Researcher: Which surface of bacterial large ribosomal subunit protein uL24 does this 77-residue minibinder cover?

The target sequence is: MHVKTGDKVKVIAGKDKGKEGVVTQAFPKTNRVIVEGVNIAKKHARPSQADQMGGIKEIEQAIHVSNVQLIDPATGEATRTGSRIEDGKKVRYNKKTGETIK

The starting binder is: DEEERLERAGRAFYAMLKQPGKAKEYFAYLKGNKEAREAFLDFAMSDVDAQFAMYRLLEKDEVDEEFMDMFFERQAQ

Predicted structure:
């Protein structure tokens, strides 16, 4: 995956296109992320003794990583990323600037 | 009746969560039983707490990737 928890991302496709947010959870094995403020759904809460009517709760639902681009903290702009080896380690780099992304 | 179907699915899911170590058996059962699987998926899409629980189960490797892909695809519909 080209993004990880803590990255700021921009949604580039789908119903939330244009929104930005921080990745709050990443699911690498399924290529999904949860982005704060993105793909919010409202669902019924189960009634309980304390709240017999229940209510509507909100959840950020996961989105596929193909729908996001990393916002490079160095430039503040969403960009495509690549991978390369630096000092024996695989790192991410900004394809527009050629610089390594921390 | 649709309400009973979803209520039974929810009761089964939350009963499973109360039993340590039962998640893999539970989801294996759902994978082999289409009616139970569809009832769970329909229930989960209407229950925010269940959806958060599924995220936690995935993080703990207590539900496999194949089942979670089905769950995520249903969220996207």
């Amino acid at each position: 995956m080209h993004v990880k928890t803590g990255d700021k991302v921009k949604v580039i496709a789908g119903k939330d296109k244009g929104k930005e947010g921080v990745v709050t959870q990443a699911f690498p094995k399924t290529n999904r992320v949860i982005v704060e403020g993105v793909n919010i759904a409202k669902k019924h809460a189960r009634p309980s003794q304390a709240d017999q009517m229940g209510g509507i709760k909100e959840i950020e639902q996961a989105i596929h990583v193909s729908n996001v681009q990393l916002i490079d903290p160095a430039t503040g702009e969403a960009t495509r990323t690549g991978s390369r080896i630096e000092d024996g380690k695989k790192v991410r780099y900004n394809k527009k600037t050629g610089e390594t992304i921390k | 009746d649709e309400e009973e179907r979803l209520e039974r699915a929810g009761r089964a899911f939350y009963a499973m969560l109360k039993q340590p170590g039962k998640a893999k058996e539970y989801f294996a059962y759902l994978k082999g039983n289409k009616e139970a699987r569809e009832a769970f998926l329909d229930f989960a899409m209407s229950d925010v707490d269940a959806q958060f629980a599924m995220y936690r189960l995935l993080e703990k490797d207590e539900v496999d990737e194949e089942f979670m892909d089905m769950f995520f695809e249903r969220q996207a519909q």

Modeller: Its helices lie across several strands and adjoining loops, where hydrophobic side chains sit among polar and positively charged ones. All structures and outcomes here are model predictions, plausible but not confirmed by measurement.

Researcher: Call the best design so far the incumbent, beginning with the starting binder. What does E59→G + Q75→V do?

Modeller: Binder E59, in helix 4, hydrogen-bonds to target Q25, while Q75, in helix 5, rests against target Q61. The variant scores far below the incumbent and has no reliable placement. Glycine removes the hydrogen-bonding side chain, and both replacements may weaken their helices, but neither can be blamed alone.

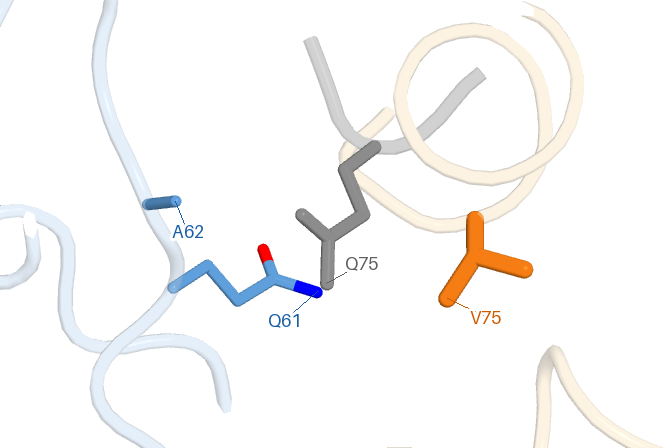
Q75→V beside target Q61 and A62, with the old side chain gray, the new one orange and target residues blue. These views use one predicted model apiece and draw its polar contacts as dashes; the discussion ignores those that don't recur across predictions.

Researcher: What about F72→N?

Modeller: This helix 5 ring nestles among target F27, T30, R32 and A62. Asparagine scores far below the incumbent, leaving the binder's position uncertain. A small polar amide probably cannot fill the space the ring occupies.

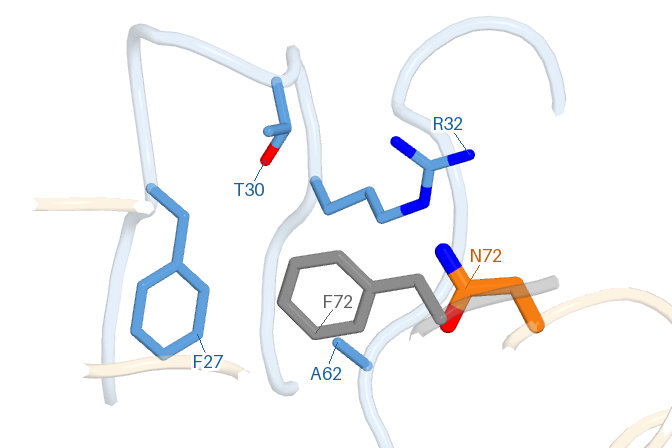
F72→N among target F27, T30, R32 and A62.

Researcher: And S46→E, in helix 3?

Modeller: The serine only grazes target K43. The variant scores about level with the incumbent and is not kept. Glutamate forms a salt bridge with K43, but binder Y55 loses its hydrogen bond to the backbone of target E60. The gain and loss may offset each other.

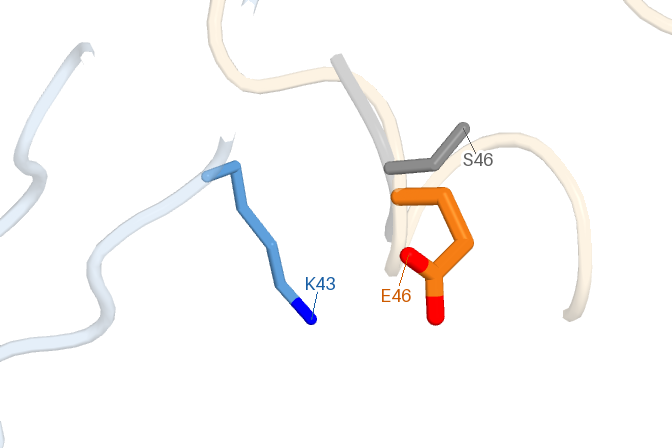
S46→E next to target K43.

Researcher: How does Q51→I fare?

Modeller: From helix 4, Q51 lies against target I59 and hydrogen-bonds to target Q61. The result is roughly a tie, so glutamine stays. Isoleucine contacts target K43 and I59 without that hydrogen bond. Binder V48 leaves target K57, meets target A45 and makes a backbone hydrogen bond with target H44. Binder D49 loses its salt bridge to K57, and binder Y55 its contact with I59. The interface seems to settle into a comparable arrangement.

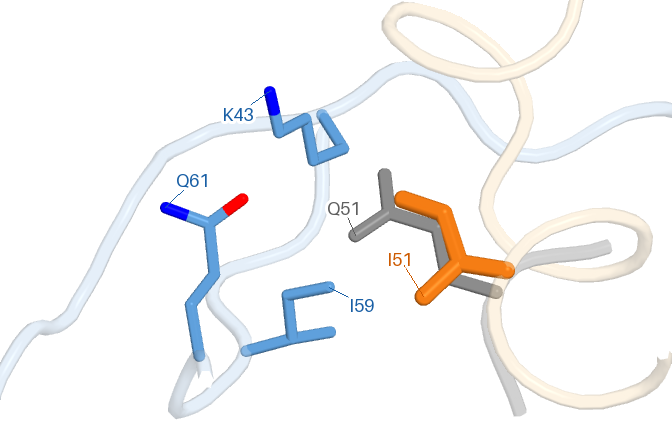
Q51→I with target K43, I59 and Q61.

Researcher: What happens with F52→Y, next door?

Modeller: F52 leans on target I59. Tyrosine scores about the same as the incumbent and is not adopted. It keeps that contact, and a salt bridge appears between binder D47 and target R46, with no evident net benefit.

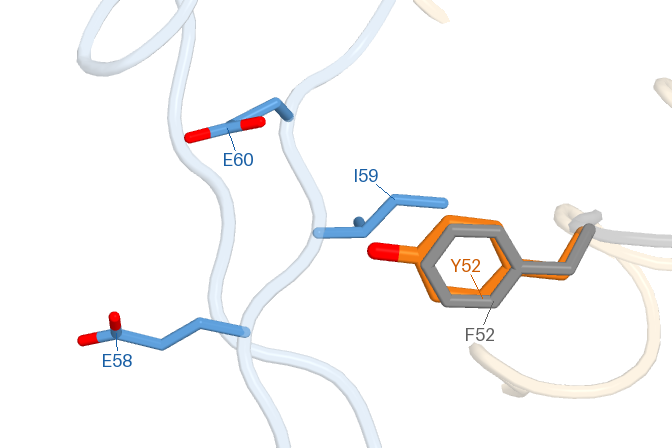
F52→Y alongside target E58, I59 and E60.

Researcher: Suppose the change is E59→D.

Modeller: That shortens the side chain that hydrogen-bonds to target Q25. It scores below the incumbent, and the binder cannot be placed with confidence. Since the charge is unchanged, the cause may be aspartate's shorter reach or its poorer fit in a helix.

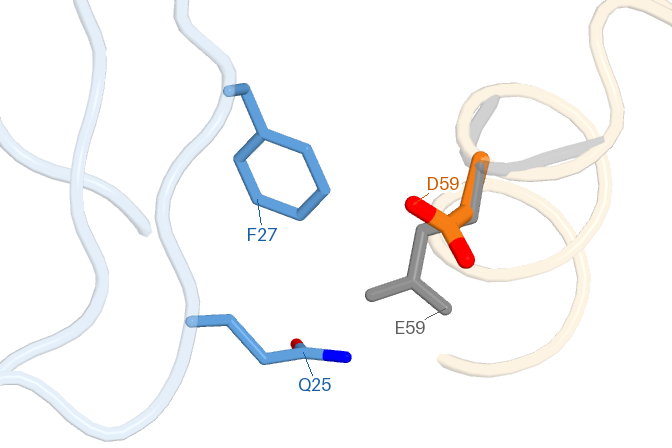
E59→D laid onto the earlier design's pose, near target Q25 and F27.

Researcher: How about Y55→G + Q75→S?

Modeller: Y55, in helix 4, lies against target F27, I34 and I59 and hydrogen-bonds to the backbone of target E60. Binder Q75 contacts target Q61. Together the changes score far below the incumbent, with no dependable pose. Stripping a large ring from a hydrophobic patch is a plausible cause, though the serine's share cannot be separated.

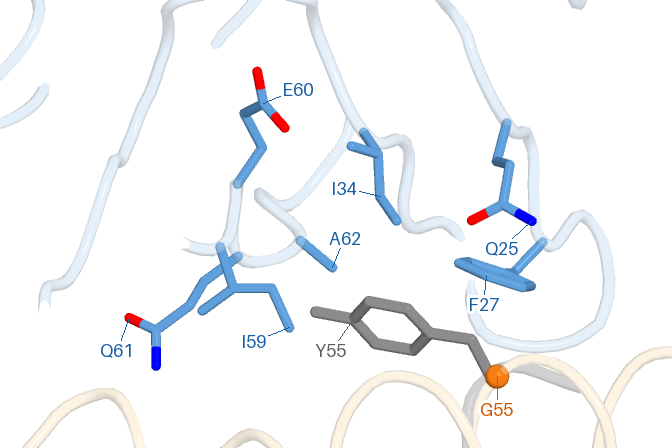
Y55→G laid onto the earlier design's pose, with target residues including F27, I34, I59 and E60.

Researcher: What does M45→D do?

Modeller: M45, in helix 3, hydrogen-bonds through its backbone to target K43. Aspartate scores below the incumbent, and its docking is uncertain. It has the same backbone atoms to offer, so that contact alone does not explain the drop.

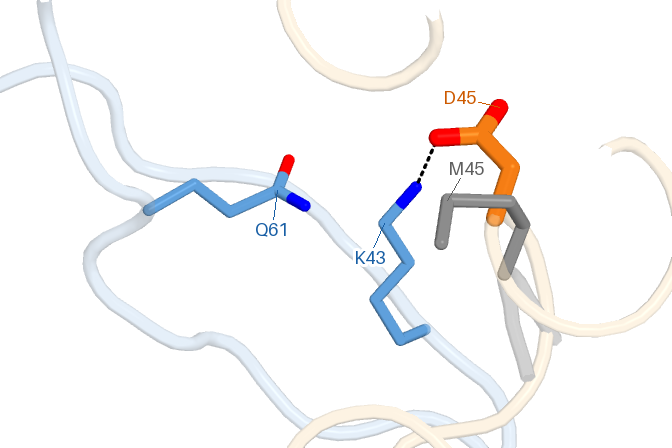
M45→D near target K43 and Q61.

Researcher: And E65→A?

Modeller: In helix 5, E65 sits against the target's loop residues K29 and T30. This variant scores above the incumbent and replaces it. Alanine retains only the K29 contact. The glutamate has no salt bridge there, so a small, helix-favoring residue may avoid the cost of holding an unpaired charge against the loop.

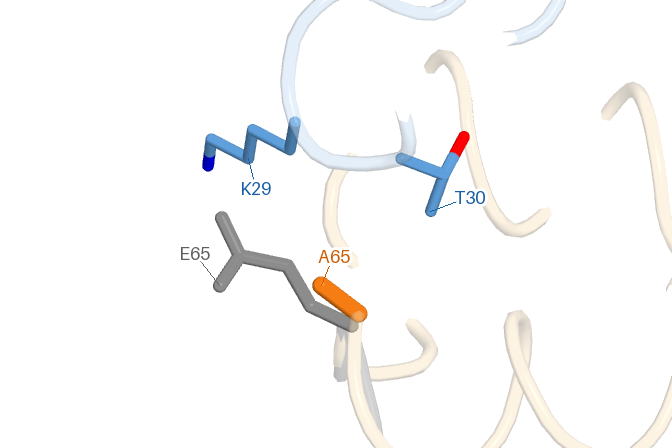
E65→A beside target K29 and T30.

Researcher: With A65 carried forward, what about Y55→F?

Modeller: This removes the hydroxyl that bonds to the backbone of target E60, leaving the ring that meets target F27, I34 and I59. The variant scores far below the incumbent, and no trustworthy pose emerges. That suggests the hydroxyl helps position the ring, although the S46→E variant loses the same bond without a net penalty, so the bond may not be the whole explanation.

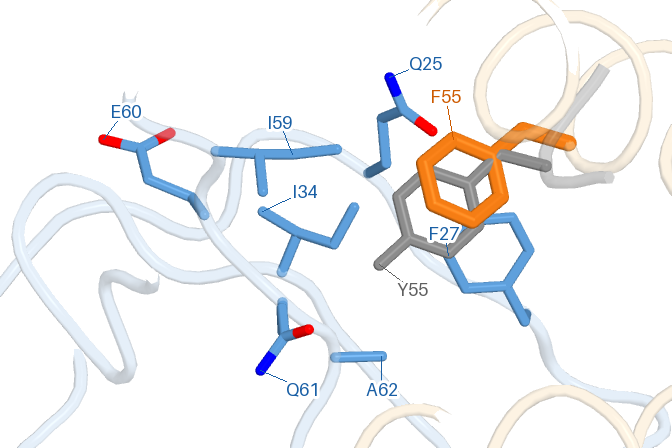
Y55→F with target residues including F27, I34, I59 and E60.

Researcher: Where does Q51→H land?

Modeller: The glutamine contacts target I59 and hydrogen-bonds to target Q61. Histidine scores below the incumbent. Like isoleucine, it touches target K43 and I59, while the Q61 bond, binder D49's salt bridge and binder Y55's contact with I59 disappear. Here Y55 also loses its bond to target E60, and binder V48 gains nothing, which may account for the difference despite binder M68 settling against target T30.

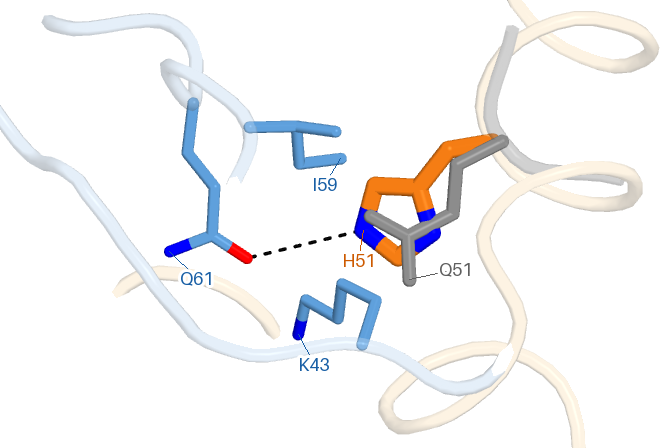
Q51→H among target K43, I59 and Q61.

Researcher: What comes of F43→E?

Modeller: Binder F43, in helix 3, only brushes target R46. Glutamate scores far below the incumbent. Its own contact remains marginal, but binder D49, Q51 and E59 lose their polar links to target K57, Q61 and Q25, respectively. The phenylalanine probably supports the binder's fold, holding helix 4 in position.

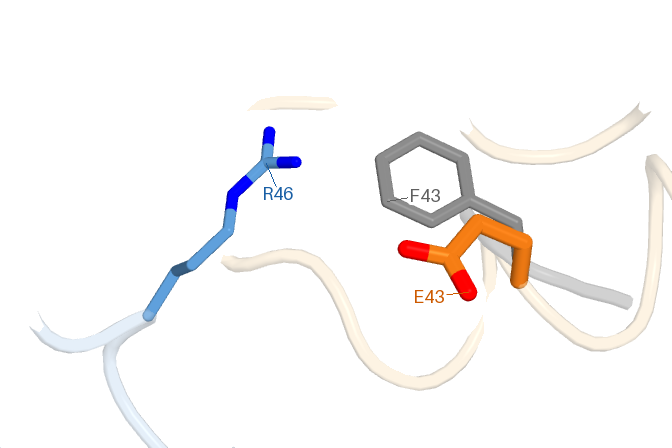
F43→E near target R46.

Researcher: And L58→V?

Modeller: Binder L58, in helix 4, rests on target F27. Valine scores above the incumbent and is carried forward. It still meets F27, so the contacts give no clear reason, though a shorter hydrophobic side chain may fit more comfortably against the ring.

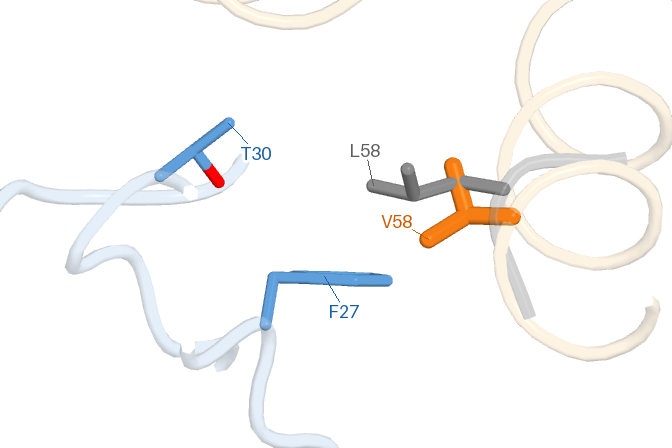
L58→V beside target F27 and T30.

Researcher: How does M68→A compare?

Modeller: In the incumbent, this helix 5 methionine makes only glancing contact with target T30. The variant scores above that design and becomes the incumbent. Alanine's contact is just as light. It may help by replacing a long, flexible side chain that contributes little to the interface.

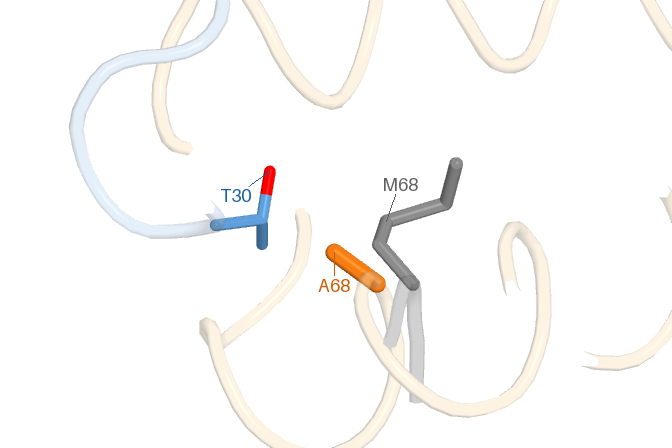
M68→A next to target T30.

Researcher: What about F72→E?

Modeller: Again this is the ring surrounded by target F27, T30, R32 and A62. With glutamate, the design scores far below the incumbent and lacks a reliable placement. An acid might seem suited to R32, but the asparagine and glutamate results together suggest that this site needs nonpolar bulk.

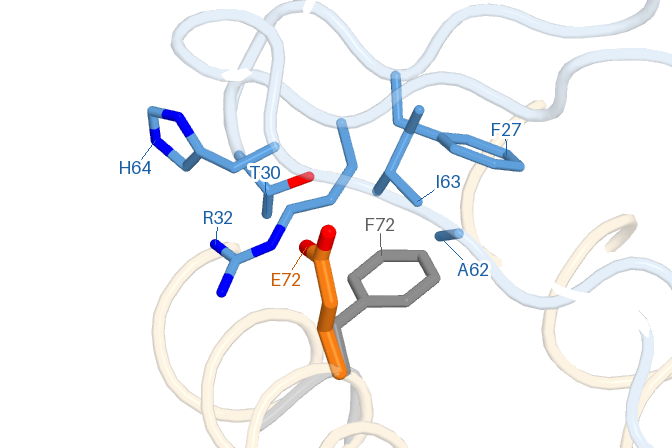
F72→E laid onto the earlier design's pose, with target residues including F27, T30, R32 and A62.

Researcher: And the combination Y55→F + D69→E?

Modeller: Y55 covers the hydrophobic patch and bonds to the backbone of target E60, while D69, in helix 5, forms a salt bridge with target R32. The pair scores far below the incumbent. E69 preserves the bridge and F55 still meets target F27, I34 and I59, but the hydrogen bond is gone. Given the result for Y55→F alone, the missing hydroxyl is the likelier cause.

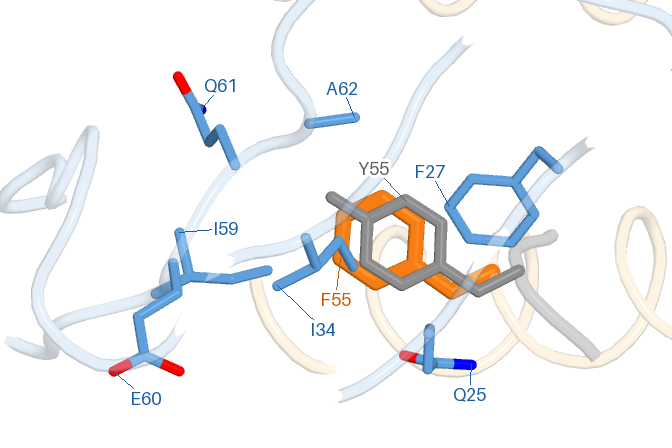
Y55→F in the paired variant, with target residues including F27, I34, I59 and E60.

Researcher: What does S46→E + F52→K give?

Modeller: In the incumbent, S46 has no consistent contact with the target, and F52 lies on target I59. This variant scores above it, and both changes are kept. E46 skims target K43 and H44, while K52 maintains the I59 contact, presumably through its hydrocarbon stem. Neither forms a salt bridge with the target, so the contacts leave the gain unexplained. S46→E alone is neutral on the starting binder, but that different background prevents crediting lysine alone.

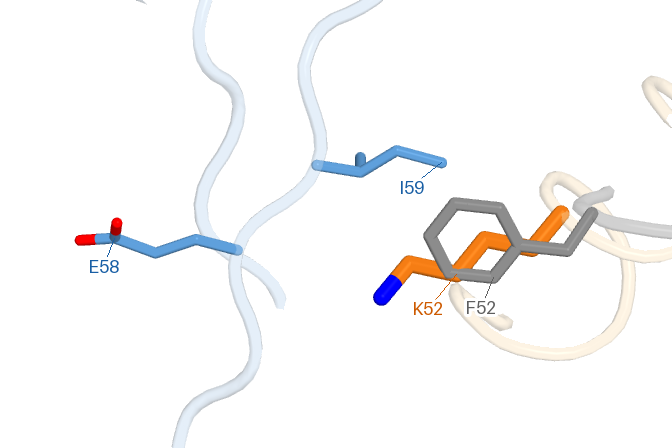
F52→K beside target E58 and I59.

Researcher: Which design ranks highest overall?

Modeller: The one carrying S46→E + F52→K + L58→V + E65→A + M68→A. It scores far above the starting binder, and its interface is predicted with confidence.

Its sequence is: DEEERLERAGRAFYAMLKQPGKAKEYFAYLKGNKEAREAFLDFAMEDVDAQKAMYRLVEKDEVDAEFADMFFERQAQ

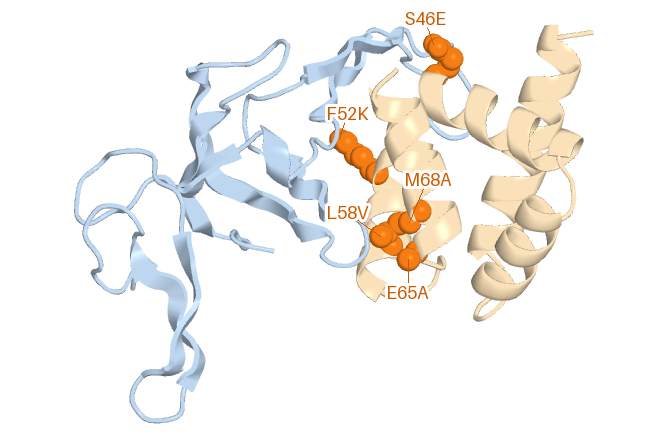
The whole final complex, with the target pale blue, the binder pale orange and side chains that differ from the start as orange spheres.

Researcher: So what does this target want from a binder?

Modeller: The predictions favor aromatic anchors at binder positions 55 and 72. Tyrosine at 55 covers target F27, I34 and I59 while offering its hydroxyl to the backbone of target E60. Phenylalanine at 72 fills the site among target F27, T30, R32 and A62. Beside them, valine is preferred to leucine at binder position 58, and position 52 can meet target I59 with either a ring or lysine.

Around that core, the best design keeps hydrogen bonds from binder E59 to target Q25, from binder Q51 to target Q61, and from the backbone of binder M45 to target K43. Binder acids face the target's positive charges: D49 pairs with K57, D61 with K29, and D69 and E73 with R32, though no variant isolates their value. At binder positions 65 and 68, by the target loop holding K29 and T30, the predictions favor alanine.

They argue against removing the hydroxyl at binder position 55, putting asparagine or glutamate at 72, shortening E59, or placing histidine at 51. They also disfavor acids in place of binder F43 and M45, whose hydrophobic side chains may matter more for supporting the binder than for touching the target.